The surface this binder covered was a stretch of helices and the edge of a neighboring strand, on an NTF2-related export protein from Caenogastropoda. It offered nonpolar and aromatic side chains, with charged ones close by. The binder was an 87-residue helical miniprotein.

Target sequence: MAPPEPELKDKAEQADQAAKAFSDLYYEYFDKKRHAIKNLYHDSANLIWNGRAVSGKDAIVKFLEELPTSYTNLSSLDSQPVTESAFEGQTTVVVSTFGLVKYQDNKTQSFYQTFILSSQANVWKIVSDNYRFLEASSGAGT

Starting binder sequence: LAELLRRLARRYEGNPAAREAIREVLREAEEEGGEDEEAEAEFAVALFNSPYLPRLAREDPEGFRRYLRELYERYRRRRAEAEAAAQ

In silico complex, binder last:
């Protein structure tokens, strides 16, 4: 029997709460504890950074650690919970963030980031990560 | 650590059994002291990025208490390992 609508609402609320908690940790680690960000990535995760593909957790963590120190301010967070019927026995959440980031002494830029999270050992892990700067040619060398 | 657990308590504000379980761990953490940044990061991931804890809070409050305790003990072991390595 499919769960009643109150149960589906509860799952959506829990997914939204998980997405908020995840994004808080992600950008805290990204900005202040970049080394710890490895705890958020699935072993076989993929990153697309402004069109550049990086495959596997170790390579992703190395790539991210080579980026300059950052300061992130999120403007919005959207999540897409996965209903029980879509992945029986497994849950997946899509998280999208939009905001401002400043790398070291560079100008503040707008960015958009989309994560696909899947559970691993009772922890949400990033399986897919897509990051893009949103400035409309404001970076002169795009 | 205590701020992390207070953040967790806010997440479960509408669930008295979960809040009480979290406060029990918070009291122990405050009494014991000791901190390790890496262990805390691992603990935070296990607490906030868990699809399992929210389900336990809803369906099995005693299981929530036990699993939360297990995660805290994992943190404590990880902290102790970091202290030993620093000597």
């Amino acid at each position: 029997m499919a769960p009643p609508e109150p149960e589906l609402k509860d799952k959506a609320e829990q997914a939204d709460q998980a997405a908020k908690a995840f994004s808080d940790l992600y950008y805290e680690y990204f900005d202040k504890k970049r080394h710890a960000i490895k705890n958020l990535y699935h072993d076989s995760a993929n990153l697309i950074w402004n069109g550049r593909a990086v495959s596997g957790k170790d390579a992703i963590v190395k790539f991210l650690e080579e980026l300059p120190t950052s300061y992130t301010n999120l403007s919005s967070l959207d999540s897409q919970p996965v209903t029980e019927s879509a992945f029986e026995g497994q849950t997946t959440v899509v998280v999208s963030t939009f905001g401002l980031v400043k790398y070291q002494d560079n100008k503040t830029q707008s960015f958009y980031q989309t994560f696909i999270l899947s559970s691993q050992a009772n922890v949400w892990k990033i399986v897919s990560d897509n990051y893009r700067f949103l400035e409309a040619s404001s970076g002169a060398g795009t | 650590l205590a701020e992390l657990l207070r953040r967790l308590a806010r997440r479960y504000e509408g669930n008295p059994a979960a809040r009480e379980a979290i406060r029990e761990v918070l009291r122990e953490a405050e009494e014991e002291g000791g901190e390790d940044e890496e262990a805390e990061a691992e603990f935070a991931v296990a607490l906030f990025n868990s699809p399992y804890l929210p389900r336990l809070a809803r369906e099995d409050p005693e299981g929530f208490r036990r699993y939360l305790r297990e995660l805290y003990e994992r943190y404590r072991r990880r902290r102790a390992e970091a202290e030993a390595a620093a000597q």

All the structures and binding effects described here were computed, and none was measured.

At the start, the binder's third helix made most of the contacts. Its Ala41, Ala44, Val45, Phe48 and Asn49 lay across a patch that included the target's Ala21, Phe22, Leu25, Tyr29, Val123 and Trp124. Just beyond, binder Ser50, Pro51 and Tyr52 gathered around target Asn122. Salt bridges joined binder Arg7 to target Glu28 and binder Glu38 to target Lys38. Each mutant carried one or two swaps in the binder and was compared with the parent, meaning the best design up to that point.

The first mutant was R11A+N49I, and its predicted binding was much weaker. Arg11, in the first helix, had only grazed the target near Ala21. Asn49 had rested against target Phe22 and Trp124, with a backbone-to-backbone hydrogen bond to the latter. The mutant could not be placed reliably on the target. Isoleucine branches right beside the backbone and may have crowded that bond, but the two swaps could not be judged separately.

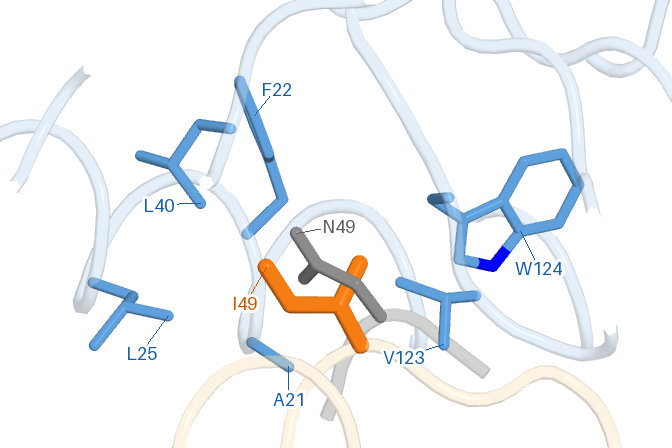
The N49I swap near target Phe22, Leu25 and Trp124, with the old side chain gray, the new one orange and target residues blue. Throughout, dashed lines are the polar contacts of just the one model drawn; the text goes by what most predictions agree on, which may be fewer bonds.

With E42M, in the third helix, predicted binding stayed about the same. Glutamate and methionine both just brushed target Asn39, so the charge here seemed to matter little. Binder Phe48 also lost its contact with target Ala21, at no evident cost.

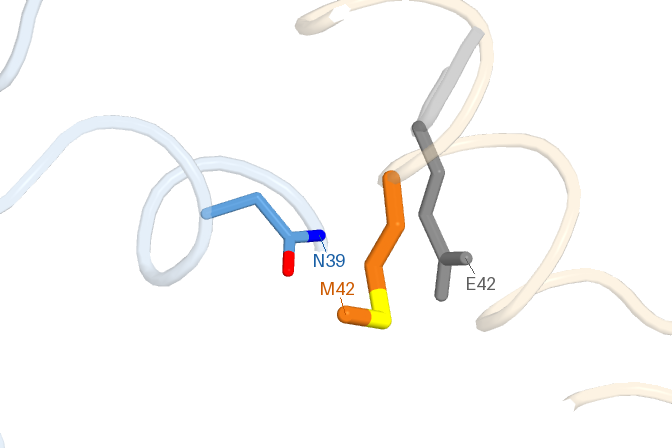
The E42M swap beside target Asn39.

P54H, in the fourth helix, also left predicted binding essentially unchanged. The proline had made no lasting contact, whereas histidine reached target Gln17. Meanwhile binder Pro51 slipped away from target Asn122 and Val123, so the gain and the loss may have canceled.

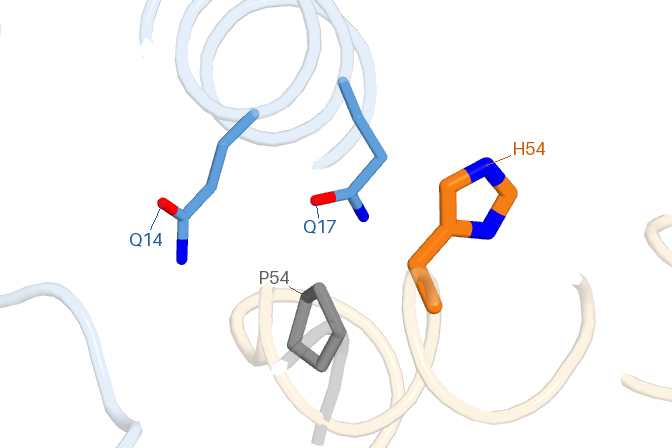
The P54H swap with target Gln14 and Gln17.

Next came Y67F, which weakened predicted binding. Tyr67, in the fifth helix, had been only lightly in touch with target Asn122, yet with phenylalanine the binder's position became uncertain. The swap removed just a hydroxyl, suggesting that this group helped either in meeting the asparagine or in holding the binder's own shape.

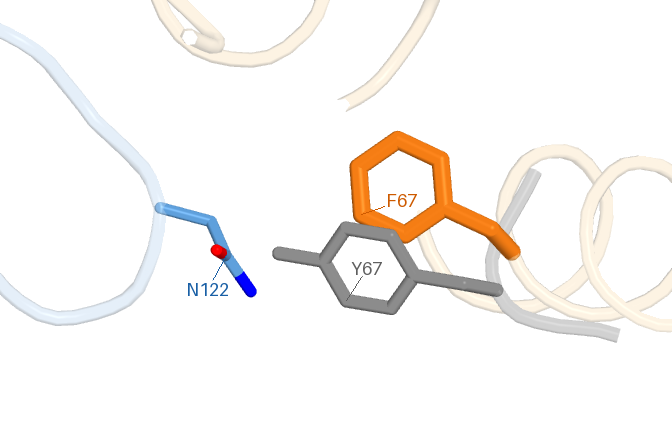
The Y67F swap beside target Asn122.

For N49H, predicted binding was weaker. Histidine kept the backbone hydrogen bond to target Trp124 and the contact with Phe22, but it leaned on Leu25 and Leu40 and no longer nestled against Trp124. A rigid, polar ring was perhaps an awkward fit among these nonpolar side chains.

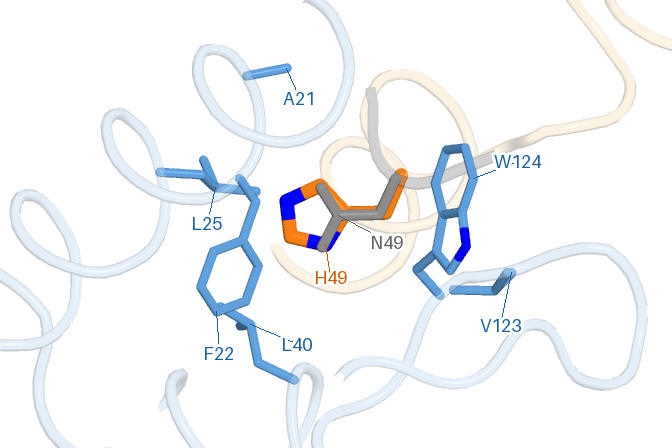
The N49H swap among target Phe22, Leu25, Leu40 and Trp124.

The pair V45L+F48L made predicted binding far weaker. In the parent, Val45 had sat against target Asn39 and Val123, and Phe48, a turn along the same helix, against target Ala21. No dependable arrangement of the complex emerged for the mutant. Both swaps kept the surface greasy, so shape was the likelier problem, though either could have been responsible.

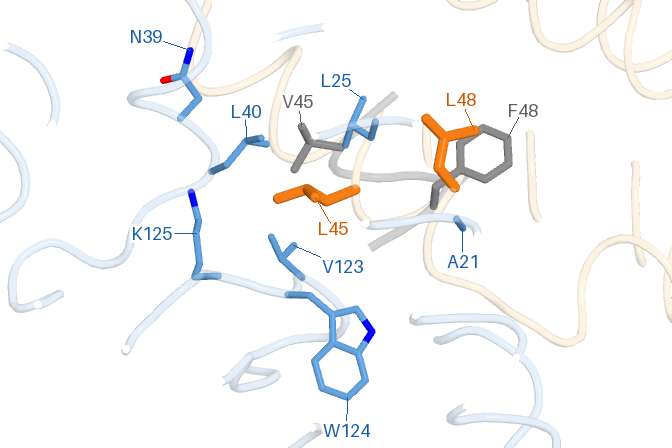
The V45L+F48L swaps with target Ala21, Leu25, Asn39, Leu40 and Val123.

F48Y made no real difference to predicted binding. Where phenylalanine had pressed on target Ala21, tyrosine only skimmed Ala21 and Leu25. Elsewhere, binder Arg11 gained a salt bridge to target Asp24, and binder Asn49 a hydrogen bond to the backbone of target Trp124. Those gains may have offset the looser ring.

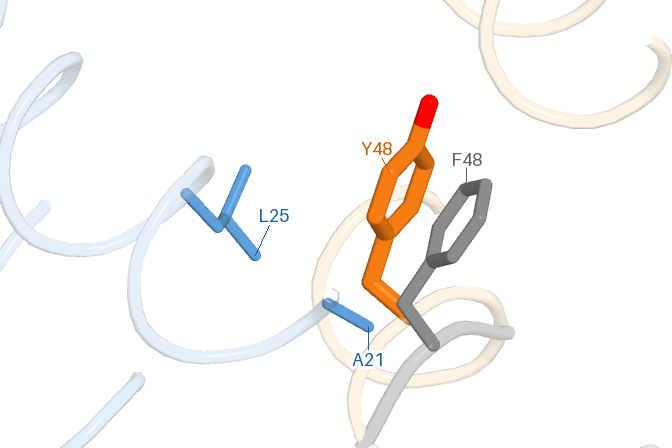
The F48Y swap near target Ala21 and Leu25.

After R55K, predicted binding was again level with the parent's. Neither arginine nor lysine at this fourth-helix position held on to the target, and the charge was preserved. The extra hydrogen bond from binder Asn49 appeared here too, while binder Phe48 let go of target Ala21.

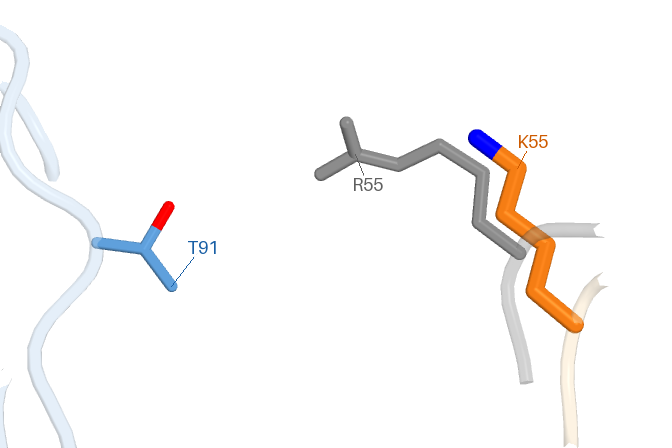
The R55K swap with target Thr91.

The R11F mutant was predicted to bind about as well as the parent. Phenylalanine settled against target Gln17 and Ala21, which arginine had merely grazed. Binder Pro54 also reached Gln17, and binder Asn49 again made its extra hydrogen bond. The added contacts brought no clear benefit, so the starting design remained the parent.

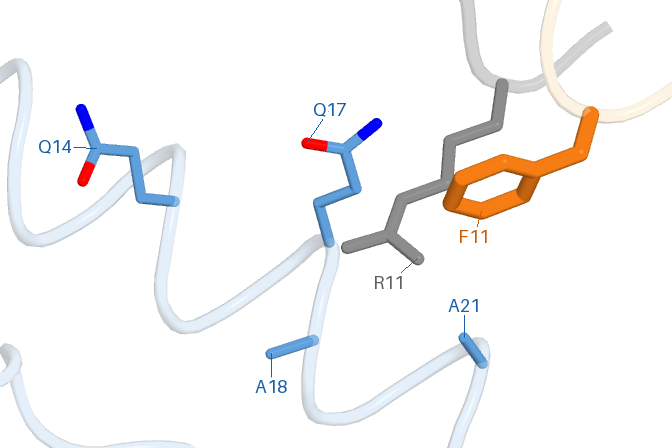
The R11F swap near target Gln14, Gln17, Ala18 and Ala21.

With E37L+A41M, both in the third helix, predicted binding became weaker. Glu37 had been loosely near target Lys33, while Ala41 had lain against target Tyr29 and hydrogen-bonded to it through the backbone. The mutant had no trustworthy placement. Removing an acid near the lysine could have hurt, as could putting a long side chain where a methyl group had fitted.

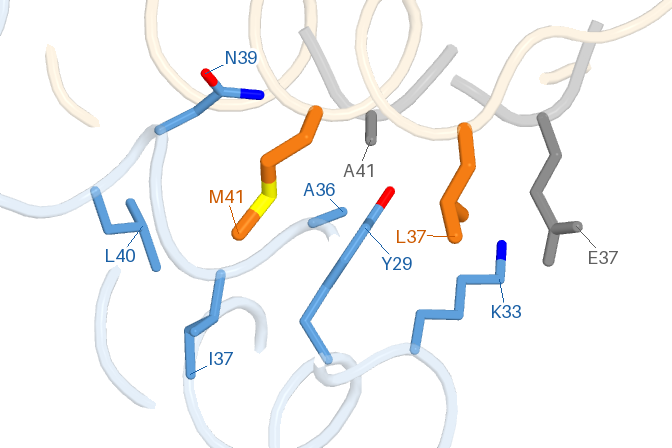
The E37L+A41M swaps with target Tyr29, Lys33, Ala36 and Asn39.

At the same positions, E37Y+A41L gave much weaker predicted binding. Again there was no reliable complex in which to look for the old contacts with target Lys33 and Tyr29. Taken together, the two mutants suggested that this corner disliked bulky, uncharged replacements, without showing which position was the more sensitive.

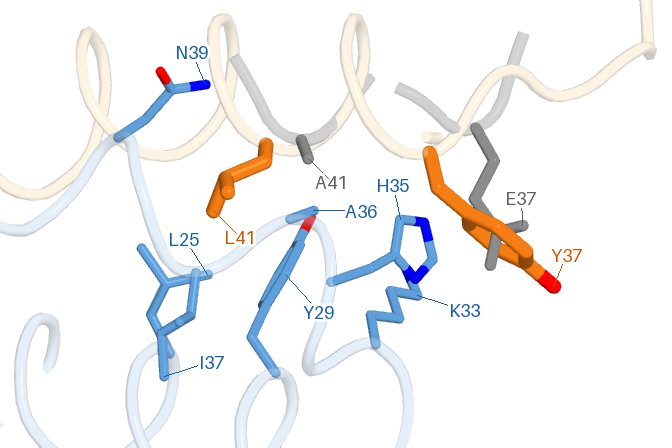
The E37Y+A41L swaps with target Tyr29, Lys33, His35 and Ala36.

Then came A41D+E42Q, and predicted binding was stronger. Asp41 kept the alanine's backbone hydrogen bond to target Tyr29, shifted its side-chain contacts to target Lys33 and Ala36, and formed a salt bridge with Lys33. Binder Glu37 now paired with that lysine too. Gln42, like the glutamate before it, hardly met target Asn39. The contacts pointed to a short acid suiting the lysine's positive charge, although neither swap was tried alone. This mutant became the parent.

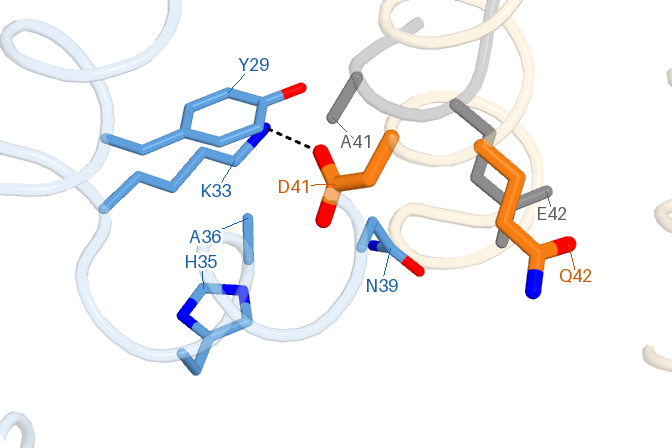
The A41D+E42Q swaps with target Tyr29, Lys33, Ala36 and Asn39.

On that background, R11K left predicted binding much as it was. In the new parent, Arg11 had touched target Ala21 and formed a salt bridge with target Asp24. Lysine lost the bridge and kept only a faint contact with Ala21, which implied that this ion pair contributed little.

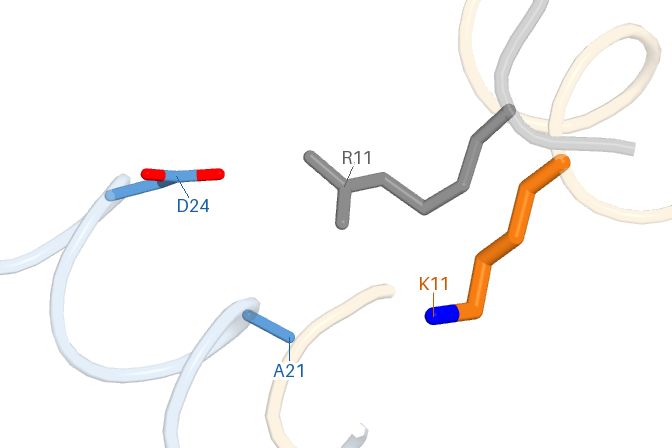
The R11K swap near target Ala21 and Asp24.

A44E, in the third helix, strengthened predicted binding. The parent's alanine had scarcely reached target Leu25 and Tyr29. Glutamate lay against both, hydrogen-bonded to Tyr29 and made a salt bridge with target Lys33. Its carbon stem seemed to suit the nonpolar surface, and its charged tip the polar groups beyond. That apparently outweighed sitting near the like-charged target Glu28, along with the loss of the salt bridges from binder Arg7 to Glu28 and from binder Glu37 to Lys33. The swap was carried forward into the parent.

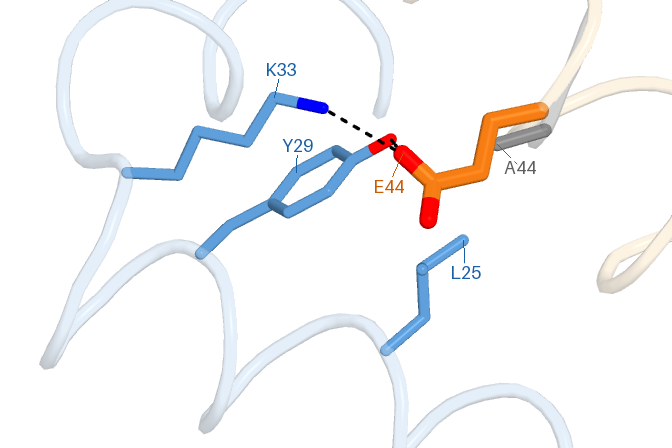
The A44E swap with target Leu25, Tyr29 and Lys33.

For V45L+N49I, predicted binding turned out far weaker. Val45 had by now been resting on target Tyr29 and Leu40, and Asn49 had been against target Phe22 and Trp124, hydrogen-bonded to the Trp124 backbone. The mutant's position on the target could not be pinned down. Each swap had already appeared in another much weaker pair, which cast suspicion on both without isolating either.

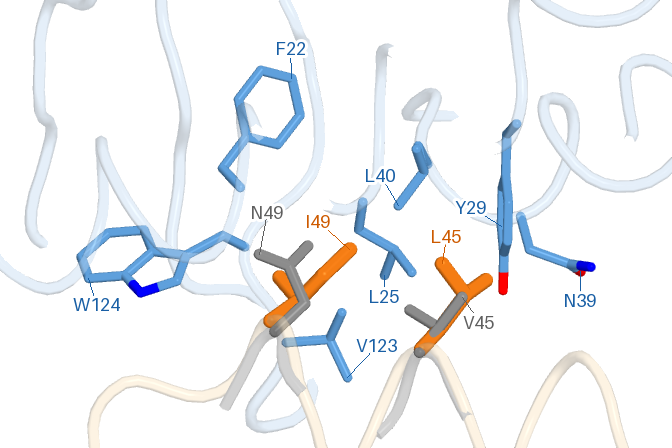
The V45L+N49I swaps, laid onto the parent's pose, with target Phe22, Tyr29, Leu40 and Trp124.

With N49L, predicted binding grew stronger. Leucine gave up the asparagine's additional hydrogen bond but kept the backbone-to-backbone one with target Trp124. It also held on to target Phe22 and Trp124 while reaching Ala21 and Leu25. A nonpolar side chain of roughly asparagine's shape plausibly filled this hollow better than histidine's polar ring had. Leucine also branches farther from the backbone than isoleucine, which might explain their different showings, though isoleucine was only tried in pairs. Leu49 joined the parent.

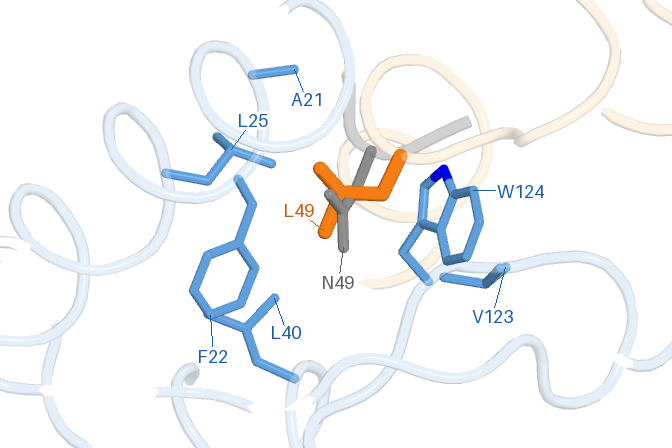
The N49L swap among target Ala21, Phe22, Leu25 and Trp124.

The E44A+P51A mutant had weaker predicted binding. Back as alanine, position 44 lost its bonds to target Tyr29 and Lys33 and only skimmed Leu25 and Tyr29. Binder Val45 moved from Tyr29 toward target Asn39, and the salt bridges from binder Arg7 and Glu37 returned. In the loop, Ala51 kept the proline's contacts with target Asn122 and Trp124, lost Val123, and gained a backbone hydrogen bond to Asn122. Undoing A44E could have accounted for the decline, so the proline's own worth remained open.

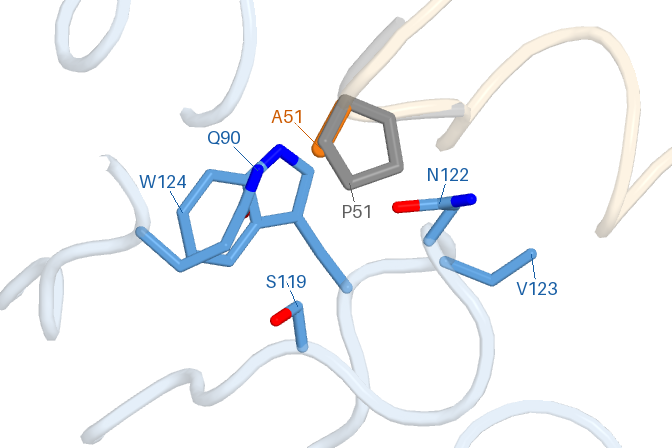
The P51A swap near target Asn122, Val123 and Trp124.

E38W, in the third helix, left predicted binding much weaker. Glu38 had formed a salt bridge with target Lys38, and with tryptophan there the binder found no convincing placement. The lost charge pairing, the bulk of the ring, or both could have been the cause.

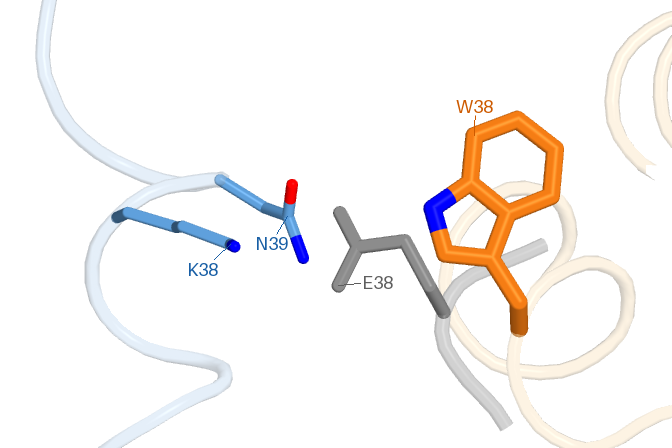
The E38W swap near target Lys38 and Asn39.

The best design overall therefore carried A41D+E42Q+A44E+N49L. Its predicted binding was far stronger than that of the starting design, and its interface was modelled with confidence.

Final binder sequence: LAELLRRLARRYEGNPAAREAIREVLREAEEEGGEDEEAEDQFEVALFLSPYLPRLAREDPEGFRRYLRELYERYRRRRAEAEAAAQ

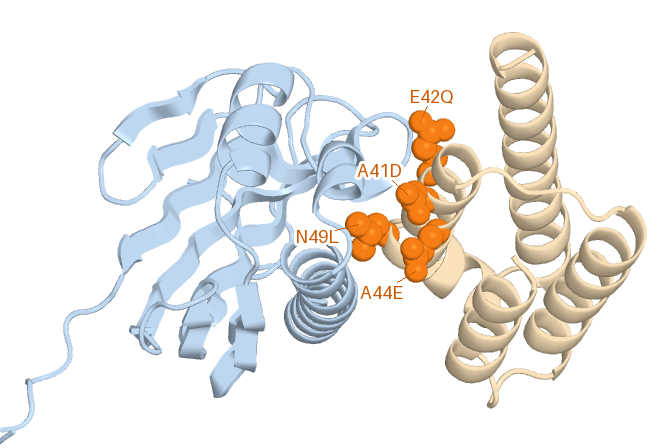
The whole final complex, with the target pale blue, the binder pale orange and the side chains that differ from the start as orange spheres.

So what did this target want? The predictions favored a binder helix that was acidic toward one end and nonpolar toward the other. At the acidic end, binder Asp41 and Glu44 shared target Lys33, and Glu44 also lay along target Leu25 and hydrogen-bonded to Tyr29. Binder Glu38 paired with target Lys38, while binder Glu37 ended up hydrogen-bonded to target His35.

Farther along, the predictions favored keeping the compact Val45 against target Tyr29 and Leu40, and placing leucine at 49 among target Ala21, Phe22, Leu25 and Trp124, with its backbone hydrogen bond intact. Around target Asn122, the best design retained Pro51, Tyr52 and Tyr67, the last making a hydrogen bond that fitted the earlier cost of removing its hydroxyl. Single swaps at binder positions 11, 42, 48, 54 and 55 changed little, even when they added contacts.

The predictions argued against tryptophan at binder position 38, histidine at 49 and phenylalanine at 67. On the less direct evidence of paired swaps, they also discouraged bulky, uncharged residues at 37 and 41, leucine at 45 and isoleucine at 49. What they favored was acids within reach of the target's lysines and nonpolar side chains shaped to fit the patch beside them.